Reshaping a nanobody against the immunity protein Imm1

The target is Imm1, an immunity protein from Micromonosporaceae bacteria, and the sequence used here may be a single domain of it.

Target sequence: MTLWLCDYHGHPYALSDPEEAGRRFDEQVRAVMPHGGRGQTLTVGPAGQPVLRVDVDIDADRAAVRWLPDNSYATTPEAADTGITVYESADVGLVEIPTALVGLDTATARGLVMEYVATAQRPAGVSWIRQA

Starting nanobody: QVQLQESGGGLVQAGGSLRLSCTTSGLDLDYYFASWFRQAPGEEREFVGAITWSEGITDYADSVKGRFTISRDNAKNTFYLQMNSLKTEDTAVYYCAALRFIPSPLRERLNYWGQGTQVTVSS

A model of the two together, with the target as the first chain:
Amino acid sequence: MTLWLCDYHGHPYALSDPEEAGRRFDEQVRAVMPHGGRGQTLTVGPAGQPVLRVDVDIDADRAAVRWLPDNSYATTPEAADTGITVYESADVGLVEIPTALVGLDTATARGLVMEYVATAQRPAGVSWIRQA
Amino acid sequence: QVQLQESGGGLVQAGGSLRLSCTTSGLDLDYYFASWFRQAPGEEREFVGAITWSEGITDYADSVKGRFTISRDNAKNTFYLQMNSLKTEDTAVYYCAALRFIPSPLRERLNYWGQGTQVTVSS
């Protein structure tokens, strides 16, 4: 079963290993979105069955990572006190990600993507909170 | 309004071939995996394969690799499942689906499913 990273425009990128996942993430988060910023939404998972949602803004150095199967989000003790704005998709446009979900920096979000691709399991290196 | 409709199901002898079609309307497939699933009685729905609309990149379940081929016709908003070398264990209801690349909790259920078409492979 192939794992895919999908960008906001619907371009799917096949991921063969964790190192390629890290390189693809790095290239993608630098892309300028249609609103002129770099805040964007990515997904990772099997074709048509994404399991990670990543909302990331490299300029703010902040991210939200959600585990879609149980609707949980990753958090750390240094939770942010501001949200981020992301270009979610061409048909939705800009979305504000609530402060409560934005608990990670970009490097941590990158590491969670790489761990998921390595293990096919929810990453263990952070705490997860189910959304209500 | 979005509609997906399967056609081409039926009865076929083992070793035979069958082609399913999924016609879509009201949907921009550029944002979706165009996908096939199947479900045998008493079993969970299982992934068969998918194609990305603009690039034509395919992915298949191991159980069907080399026997099944997914294709699409952009002009008709239609995608297909060509099933060759059919086995009795391929007997199932086959569903087409358009599965969103990026699901959004703020816009409920952007995924769409057909009603299913029966495929029966007799020995």
């Amino acid at each position: 079963m192939t794992l895919w990273l999908c960008d906001y425009h619907g371009h799917p990128y096949a991921l063969s290993d964790p190192e390629e996942a890290g390189r693809r993430f790095d290239e993608q988060v630098r892309a300028v979105m249609p609103h002129g910023g770099r805040g964007q939404t990515l997904t990772v998972g099997p074709a048509g069955q994404p399991v990670l949602r990543v909302d990331v803004d490299i300029d703010a150095d902040r991210a939200a990572v959600r585990w879609l199967p149980d609707n949980s989000y990753a958090t750390t003790p240094e939770a942010a006190d501001t949200g981020i704005t992301v270009y979610e998709s061409a048909d939705v446009g800009l979305v504000e990600i609530p402060t409560a979900l934005v608990g990670l920096d970009t490097a941590t979000a990158r590491g969670l993507v790489m761990e998921y691709v390595a293990t096919a399991q929810r990453p263990a290196g952070v705490s997860w909170i189910r959304q209500a | 309004q979005v509609q997906l409709q399967e056609s081409g199901g039926g009865l076929v002898q083992a070793g035979g071939s069958l082609r399913l079609s999924c016609t879509t309307s009201g949907l921009d497939l550029d944002y979706y995996f165009a996908s096939w699933f199947r479900q045998a009685p008493g079993e969970e729905r299982e992934f068969v394969g998918a194609i990305t609309w603009s690039e034509g990149i395919t992915d298949y379940a191991d159980s069907v690799k080399g026997r099944f081929t997914i294709s699409r016709d952009n002009a008709k908003n239609t995608f297909y499942l060509q099933m060759n070398s059919l086995k009795t264990e391929d007997t199932a209801v086959y569903y087409c689906a358009a599965l969103r690349f990026i699901p959004s909790p703020l816009r409920e259920r952007l995924n769409y499913w057909g009603q299913g078409t029966q495929v029966t492979v007799s020995s």

The site combines strands carrying Imm1's Trp4, Cys6, Pro12 and Thr43 with loops around Thr2, His9, Gly48 and Asp91. The nanobody approaches it mainly with its three binding loops, CDR1, CDR2 and CDR3. Numbering runs sequentially along each chain and follows no antibody scheme.

Nothing here was measured: the structures and outcomes all come from a model that predicts protein structure. Each mutant is compared with the parent sequence, meaning the best design up to that point.

The first replacement, Leu110Tyr in CDR3, is predicted to strengthen binding. Leucine has no consistent partner, whereas the longer tyrosine reaches Imm1's Asp91, which may account for the gain. Elsewhere, the nanobody's Arg100 gains a hydrogen bond to the backbone of target His9, while its Phe101 loses a backbone hydrogen bond to target Thr43. Tyr110 enters the parent sequence.

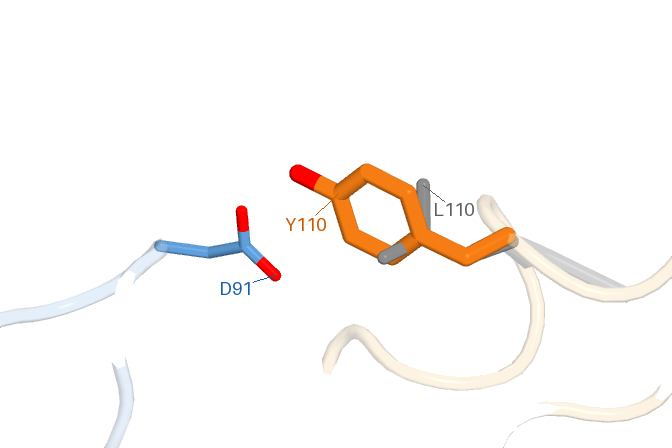
Leu110Tyr near target Asp91, with the old binder overlaid on the new pose, the old side chain gray, the new one orange and target residues blue. Each close-up shows one of several predicted models, with close polar atoms joined by dashes; the text follows the consensus of the predictions, so the two can differ.

Tyr31Ser in CDR1 with Phe101Tyr in CDR3 is predicted to destabilize the complex greatly. Tyr31 lies along Imm1's His9 to His11, and Phe101 sits among its Trp4, Cys6 and the stretch from Thr43 to Pro50. The mutant has no reliable placement. Serine may cover too little surface, or the new hydroxyl at 101 may be hard to bury. The parent stays.

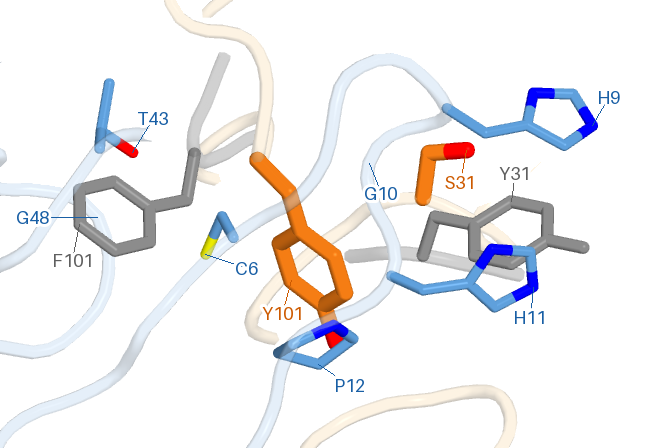
Phe101Tyr and Tyr31Ser, with target Cys6, His9, His11, Thr43 and Gly48.

With Phe33Gln in CDR1, predicted binding is sharply reduced. The phenylalanine rests against Imm1's Trp4, Pro12, Ala47 and Gly48, and the model cannot dock the glutamine version with confidence. This largely nonpolar patch probably suits a flat hydrophobic ring much better than a flexible amide, so Phe33 remains.

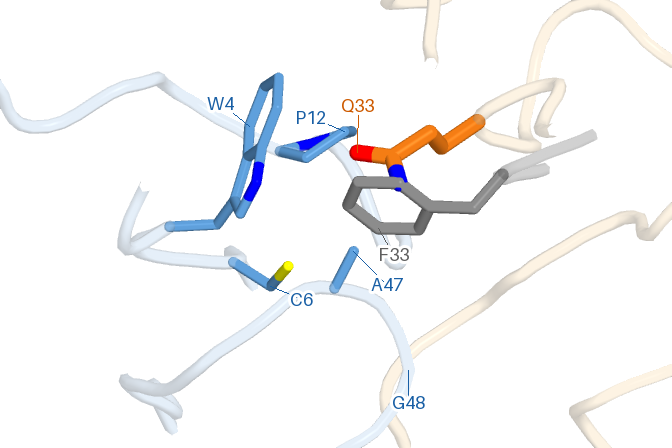
Phe33Gln, with target Trp4, Cys6, Pro12, Ala47 and Gly48.

Phe33Ser with Phe101Thr is predicted to weaken binding severely, and no dependable complex emerges. Both rings touch Imm1's Trp4 and Gly48 in the parent. Small polar side chains would presumably leave that surface poorly covered, and neither is kept.

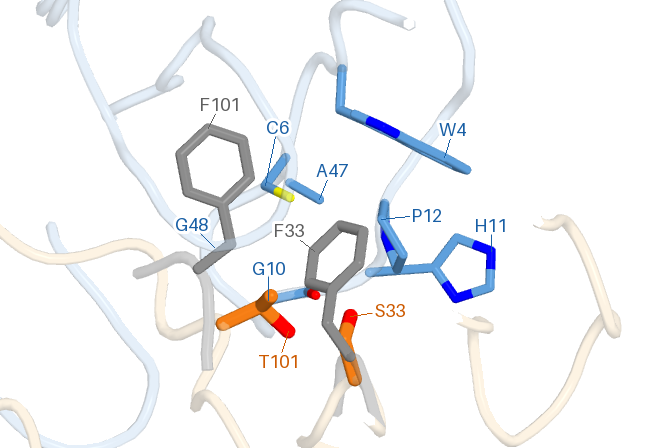
Phe101Thr and Phe33Ser overlaid on the earlier pose, with target Trp4, Cys6, Pro12, Ala47 and Gly48.

The triple mutant Tyr31Trp, Phe101Met and Arg107Tyr is predicted to stabilize the complex substantially. Trp31 retains only Imm1's His11, and Tyr107, in CDR3, meets target Pro50 as arginine did. Met101 keeps most of the ring's neighbors, exchanges target Trp4 for Ala47 and restores the backbone hydrogen bond to Thr43. The nanobody's Pro103 also reaches target Asp7 and Tyr8, and its Ser104 hydrogen bonds to Asp91. A flexible methionine may help CDR3 settle, although this mutant cannot separate the three effects. All are carried forward.

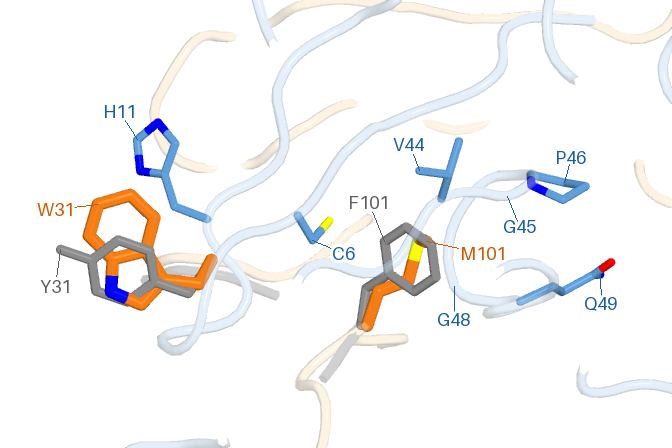
Phe101Met and Tyr31Trp, with target Cys6, His11, Val44, Gly45, Gly48 and Gln49.

Predicted binding falls steeply with Thr52Arg in CDR2. Threonine touches Imm1's Trp4, and arginine touches both Trp4 and Pro12. However, the nanobody's Pro103 loses target Asp7, and its Ser104 loses the bond to Asp91. A long, charged side chain may fit this nonpolar spot badly enough to disturb CDR3. Thr52 is retained.

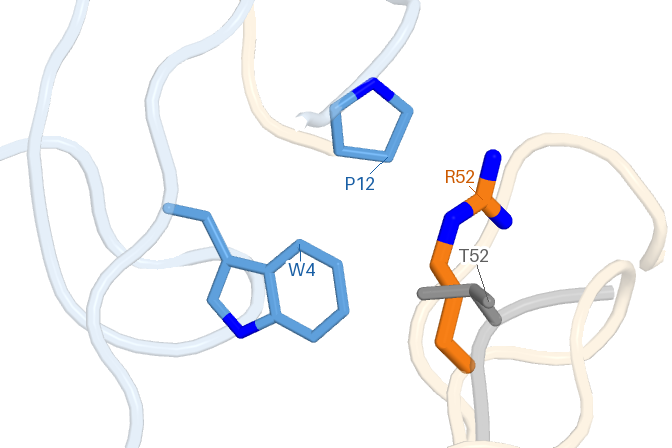
Thr52Arg, with target Trp4 and Pro12.

Trp31His, together with Glu55Asp in CDR2, improves predicted binding. Where tryptophan leans on Imm1's His11, histidine contacts His9 and hydrogen bonds to its backbone. Asp55 preserves glutamate's hydrogen bond to target His11. The nanobody's Arg100 trades the His9 backbone for a salt bridge with target Asp91, while Met101 loses its bond to Thr43. The rearranged polar contacts plausibly explain the benefit, and the pair joins the parent sequence.

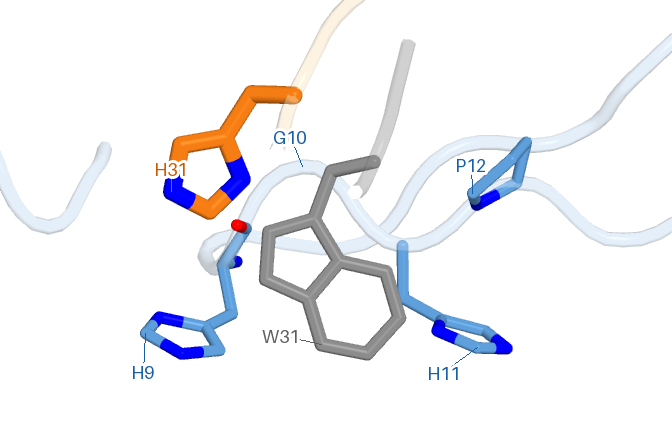
Trp31His, with target His9, Gly10, His11 and Pro12.

Two CDR3 replacements, Ile102Leu and Tyr107Pro, are together predicted to strengthen binding. Residue 102 only grazes Imm1 in either form, and proline gives up tyrosine's contacts with target Gln49 and Pro50. Meanwhile, Met101 regains target Trp4 and the backbone bond to Thr43, though Pro103 loses its backbone bond to target Arg53. The replaced residues' own contacts do not explain the gain, which may come from a better loop shape. This mutant becomes the parent.

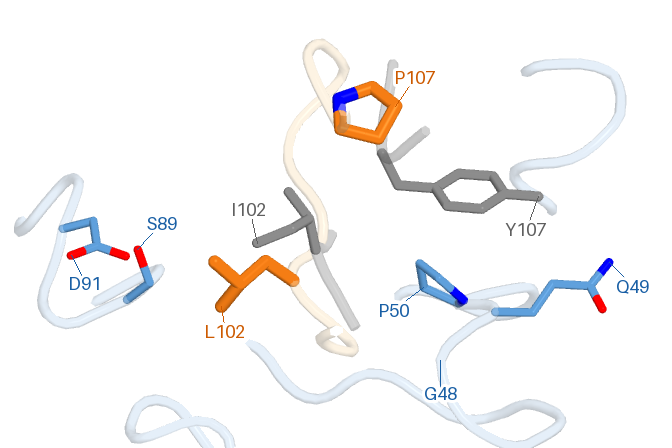
Ile102Leu and Tyr107Pro, with target Gly48, Gln49, Pro50, Ser89 and Asp91.

The reversion Met101Phe is predicted to destabilize the complex markedly. The ring touches much the same target residues, but the backbone hydrogen bond to Imm1's Thr43 disappears, and the nanobody's His31 loses its hold on target His9. Phenylalanine does make the Thr43 bond in the starting design, so its rigid ring may simply fit the present loops less well. Methionine stays, now with direct evidence in its favor.

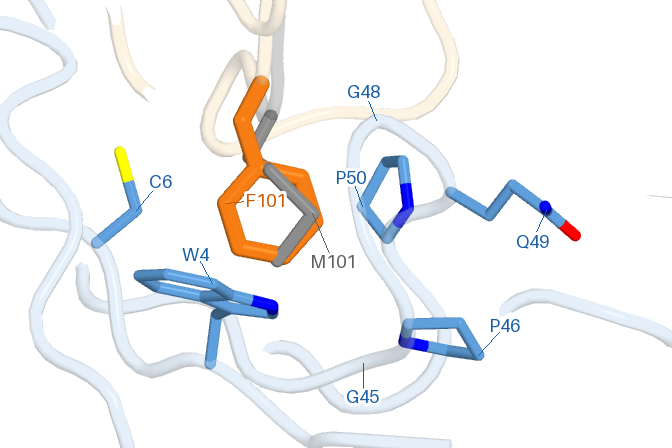
Met101Phe, with target Trp4, Cys6, Gly45, Gly48, Gln49 and Pro50.

Combining Phe33Trp, Thr52Val and the CDR3 replacement Leu99Val greatly reduces predicted binding. Trp33 keeps phenylalanine's partners and Val99 still meets Imm1's Gly48, but Val52 loses target Trp4 and only brushes Pro12. The whole nanobody shifts, gaining contacts through Phe37 and Asp59 while Met101 leaves target Trp4 and Cys6. The bulkier ring could be pushing it aside, though any of the three may contribute. None is adopted.

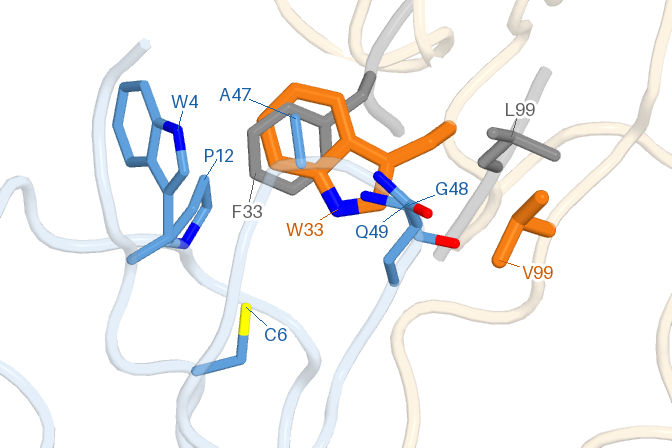
Phe33Trp and Leu99Val, with target Trp4, Cys6, Pro12, Ala47 and Gly48.

Asp59Asn in CDR2 with Met101Asn is predicted to weaken binding drastically, leaving the docking uncertain. In the parent, Asp59 hydrogen bonds to both the side chain and the backbone of Imm1's Thr2. Asparagine turns one of its acceptor oxygens into a donor group, and at 101 it puts a short polar side chain where methionine covers target Trp4 and Cys6. Either could be costly, and the parent is unchanged.

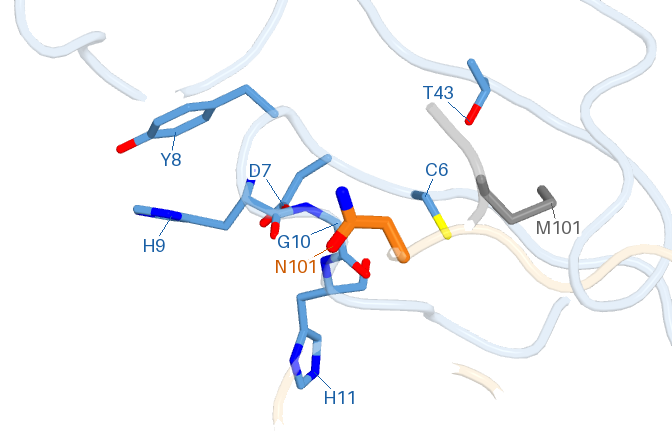
Met101Asn overlaid on the earlier pose, with target Cys6, Asp7, His9, His11 and Thr43.

For Phe33Tyr with Tyr110Trp, predicted binding is again much reduced, and the model finds no convincing arrangement. Tyr110 by now makes only glancing contact with Imm1's Asp91, whereas Phe33 is surrounded by its Trp4, Pro12, Ala47 and Gly48. That makes the added hydroxyl at 33 the likelier cause, without clearing the tryptophan. Both are set aside.

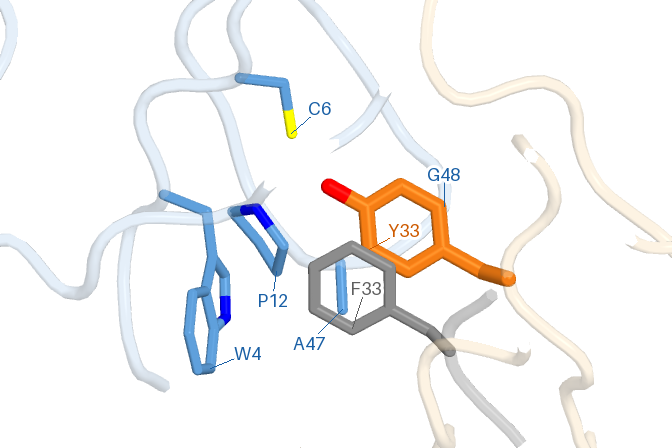
Phe33Tyr, with target Trp4, Cys6, Pro12, Ala47 and Gly48.

On its own, Asp59Leu is predicted to destabilize the complex severely. Leucine resembles aspartate in shape, but its side chain cannot hydrogen bond to Imm1's Thr2, and the mutant has no trustworthy placement. This suggests that the carboxylate anchors this edge of the interface. Asp59 stays.

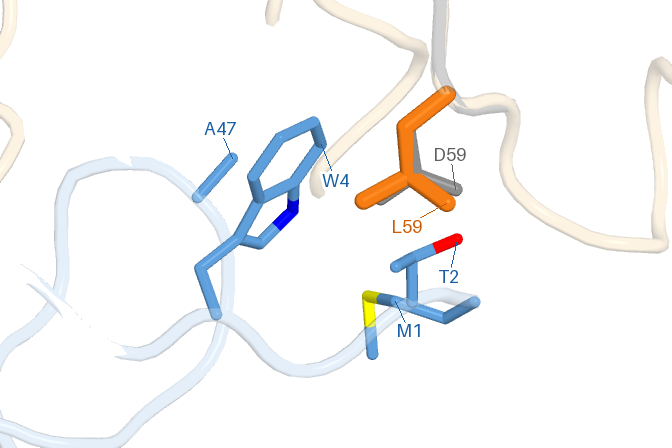
Asp59Leu overlaid on the earlier pose, with target Met1, Thr2, Trp4 and Ala47.

Met101Asn paired with Leu102Val lowers predicted binding by a wide margin, and the model settles on no clear complex. Leu102 merely skims Imm1, so the loss more likely comes from removing methionine's broad contact with target Trp4, Cys6 and Val44 to Pro50. An effect of valine on loop shape cannot be excluded. The parent stands.

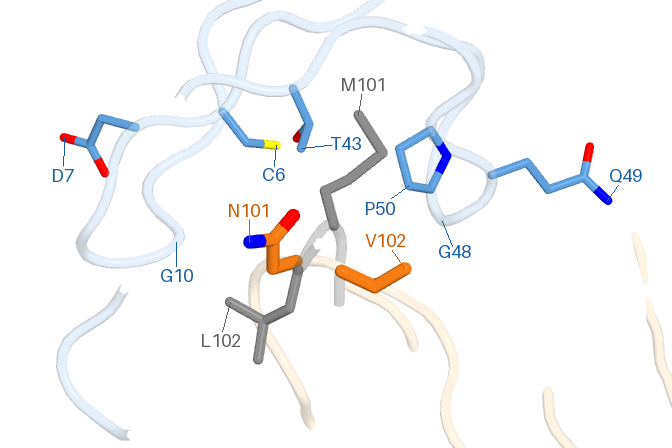
Met101Asn and Leu102Val, with target Cys6, Thr43, Gly48, Gln49 and Pro50.

Phe33Asn with Asp59Glu is predicted to weaken binding greatly, and again the placement is unreliable. Asparagine removes the ring beside Imm1's Trp4 and Pro12, while glutamate keeps the charge but may overshoot target Thr2. Since an amide at 33 is already damaging alone, this says little about glutamate. Neither is kept.

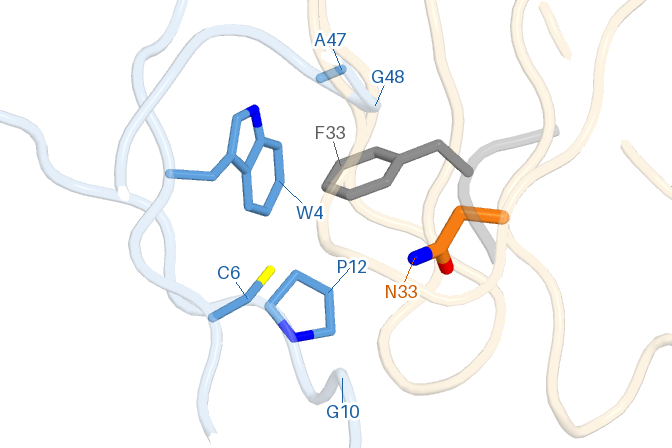
Phe33Asn overlaid on the earlier pose, with target Trp4, Cys6, Pro12, Ala47 and Gly48.

The best design is therefore the parent established by Ile102Leu and Tyr107Pro. Relative to the start, it carries Tyr31His, Glu55Asp, Phe101Met, Ile102Leu, Arg107Pro and Leu110Tyr. Its interface is modeled with confidence, and its predicted binding is much improved.

Final nanobody: QVQLQESGGGLVQAGGSLRLSCTTSGLDLDHYFASWFRQAPGEEREFVGAITWSDGITDYADSVKGRFTISRDNAKNTFYLQMNSLKTEDTAVYYCAALRMLPSPLPERYNYWGQGTQVTVSS

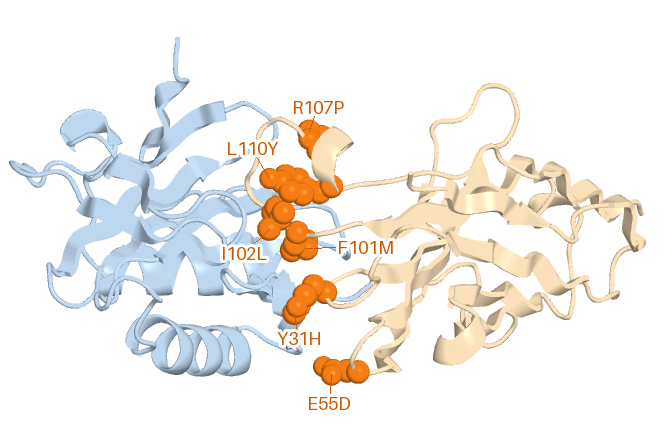
The final complex, with Imm1 pale blue, the nanobody pale orange and side chains that differ from the start as orange spheres.

Against Imm1, the predictions favor a hydrophobic center made from the nanobody's Phe33 and Met101: a plain aromatic ring against target Trp4, Pro12, Ala47 and Gly48, and a flexible nonpolar chain between target Cys6 and the Thr43 to Pro50 stretch. A compact Thr52 sits beside target Trp4, and Pro103 lies against target Thr41, Thr43 and Arg53. Around this center, the favored design has polar anchors, with Asp59 bonding to target Thr2, His31 to the His9 backbone and Arg100 to Asp91. Tyr110, Leu102 and Pro107 accompany predicted gains despite little final contact.

The predictions argue against polar side chains at 33 or 101, a return to phenylalanine at 101, arginine at 52 and leucine at 59. Larger rings at 33 also fare badly, though they appear only alongside other replacements.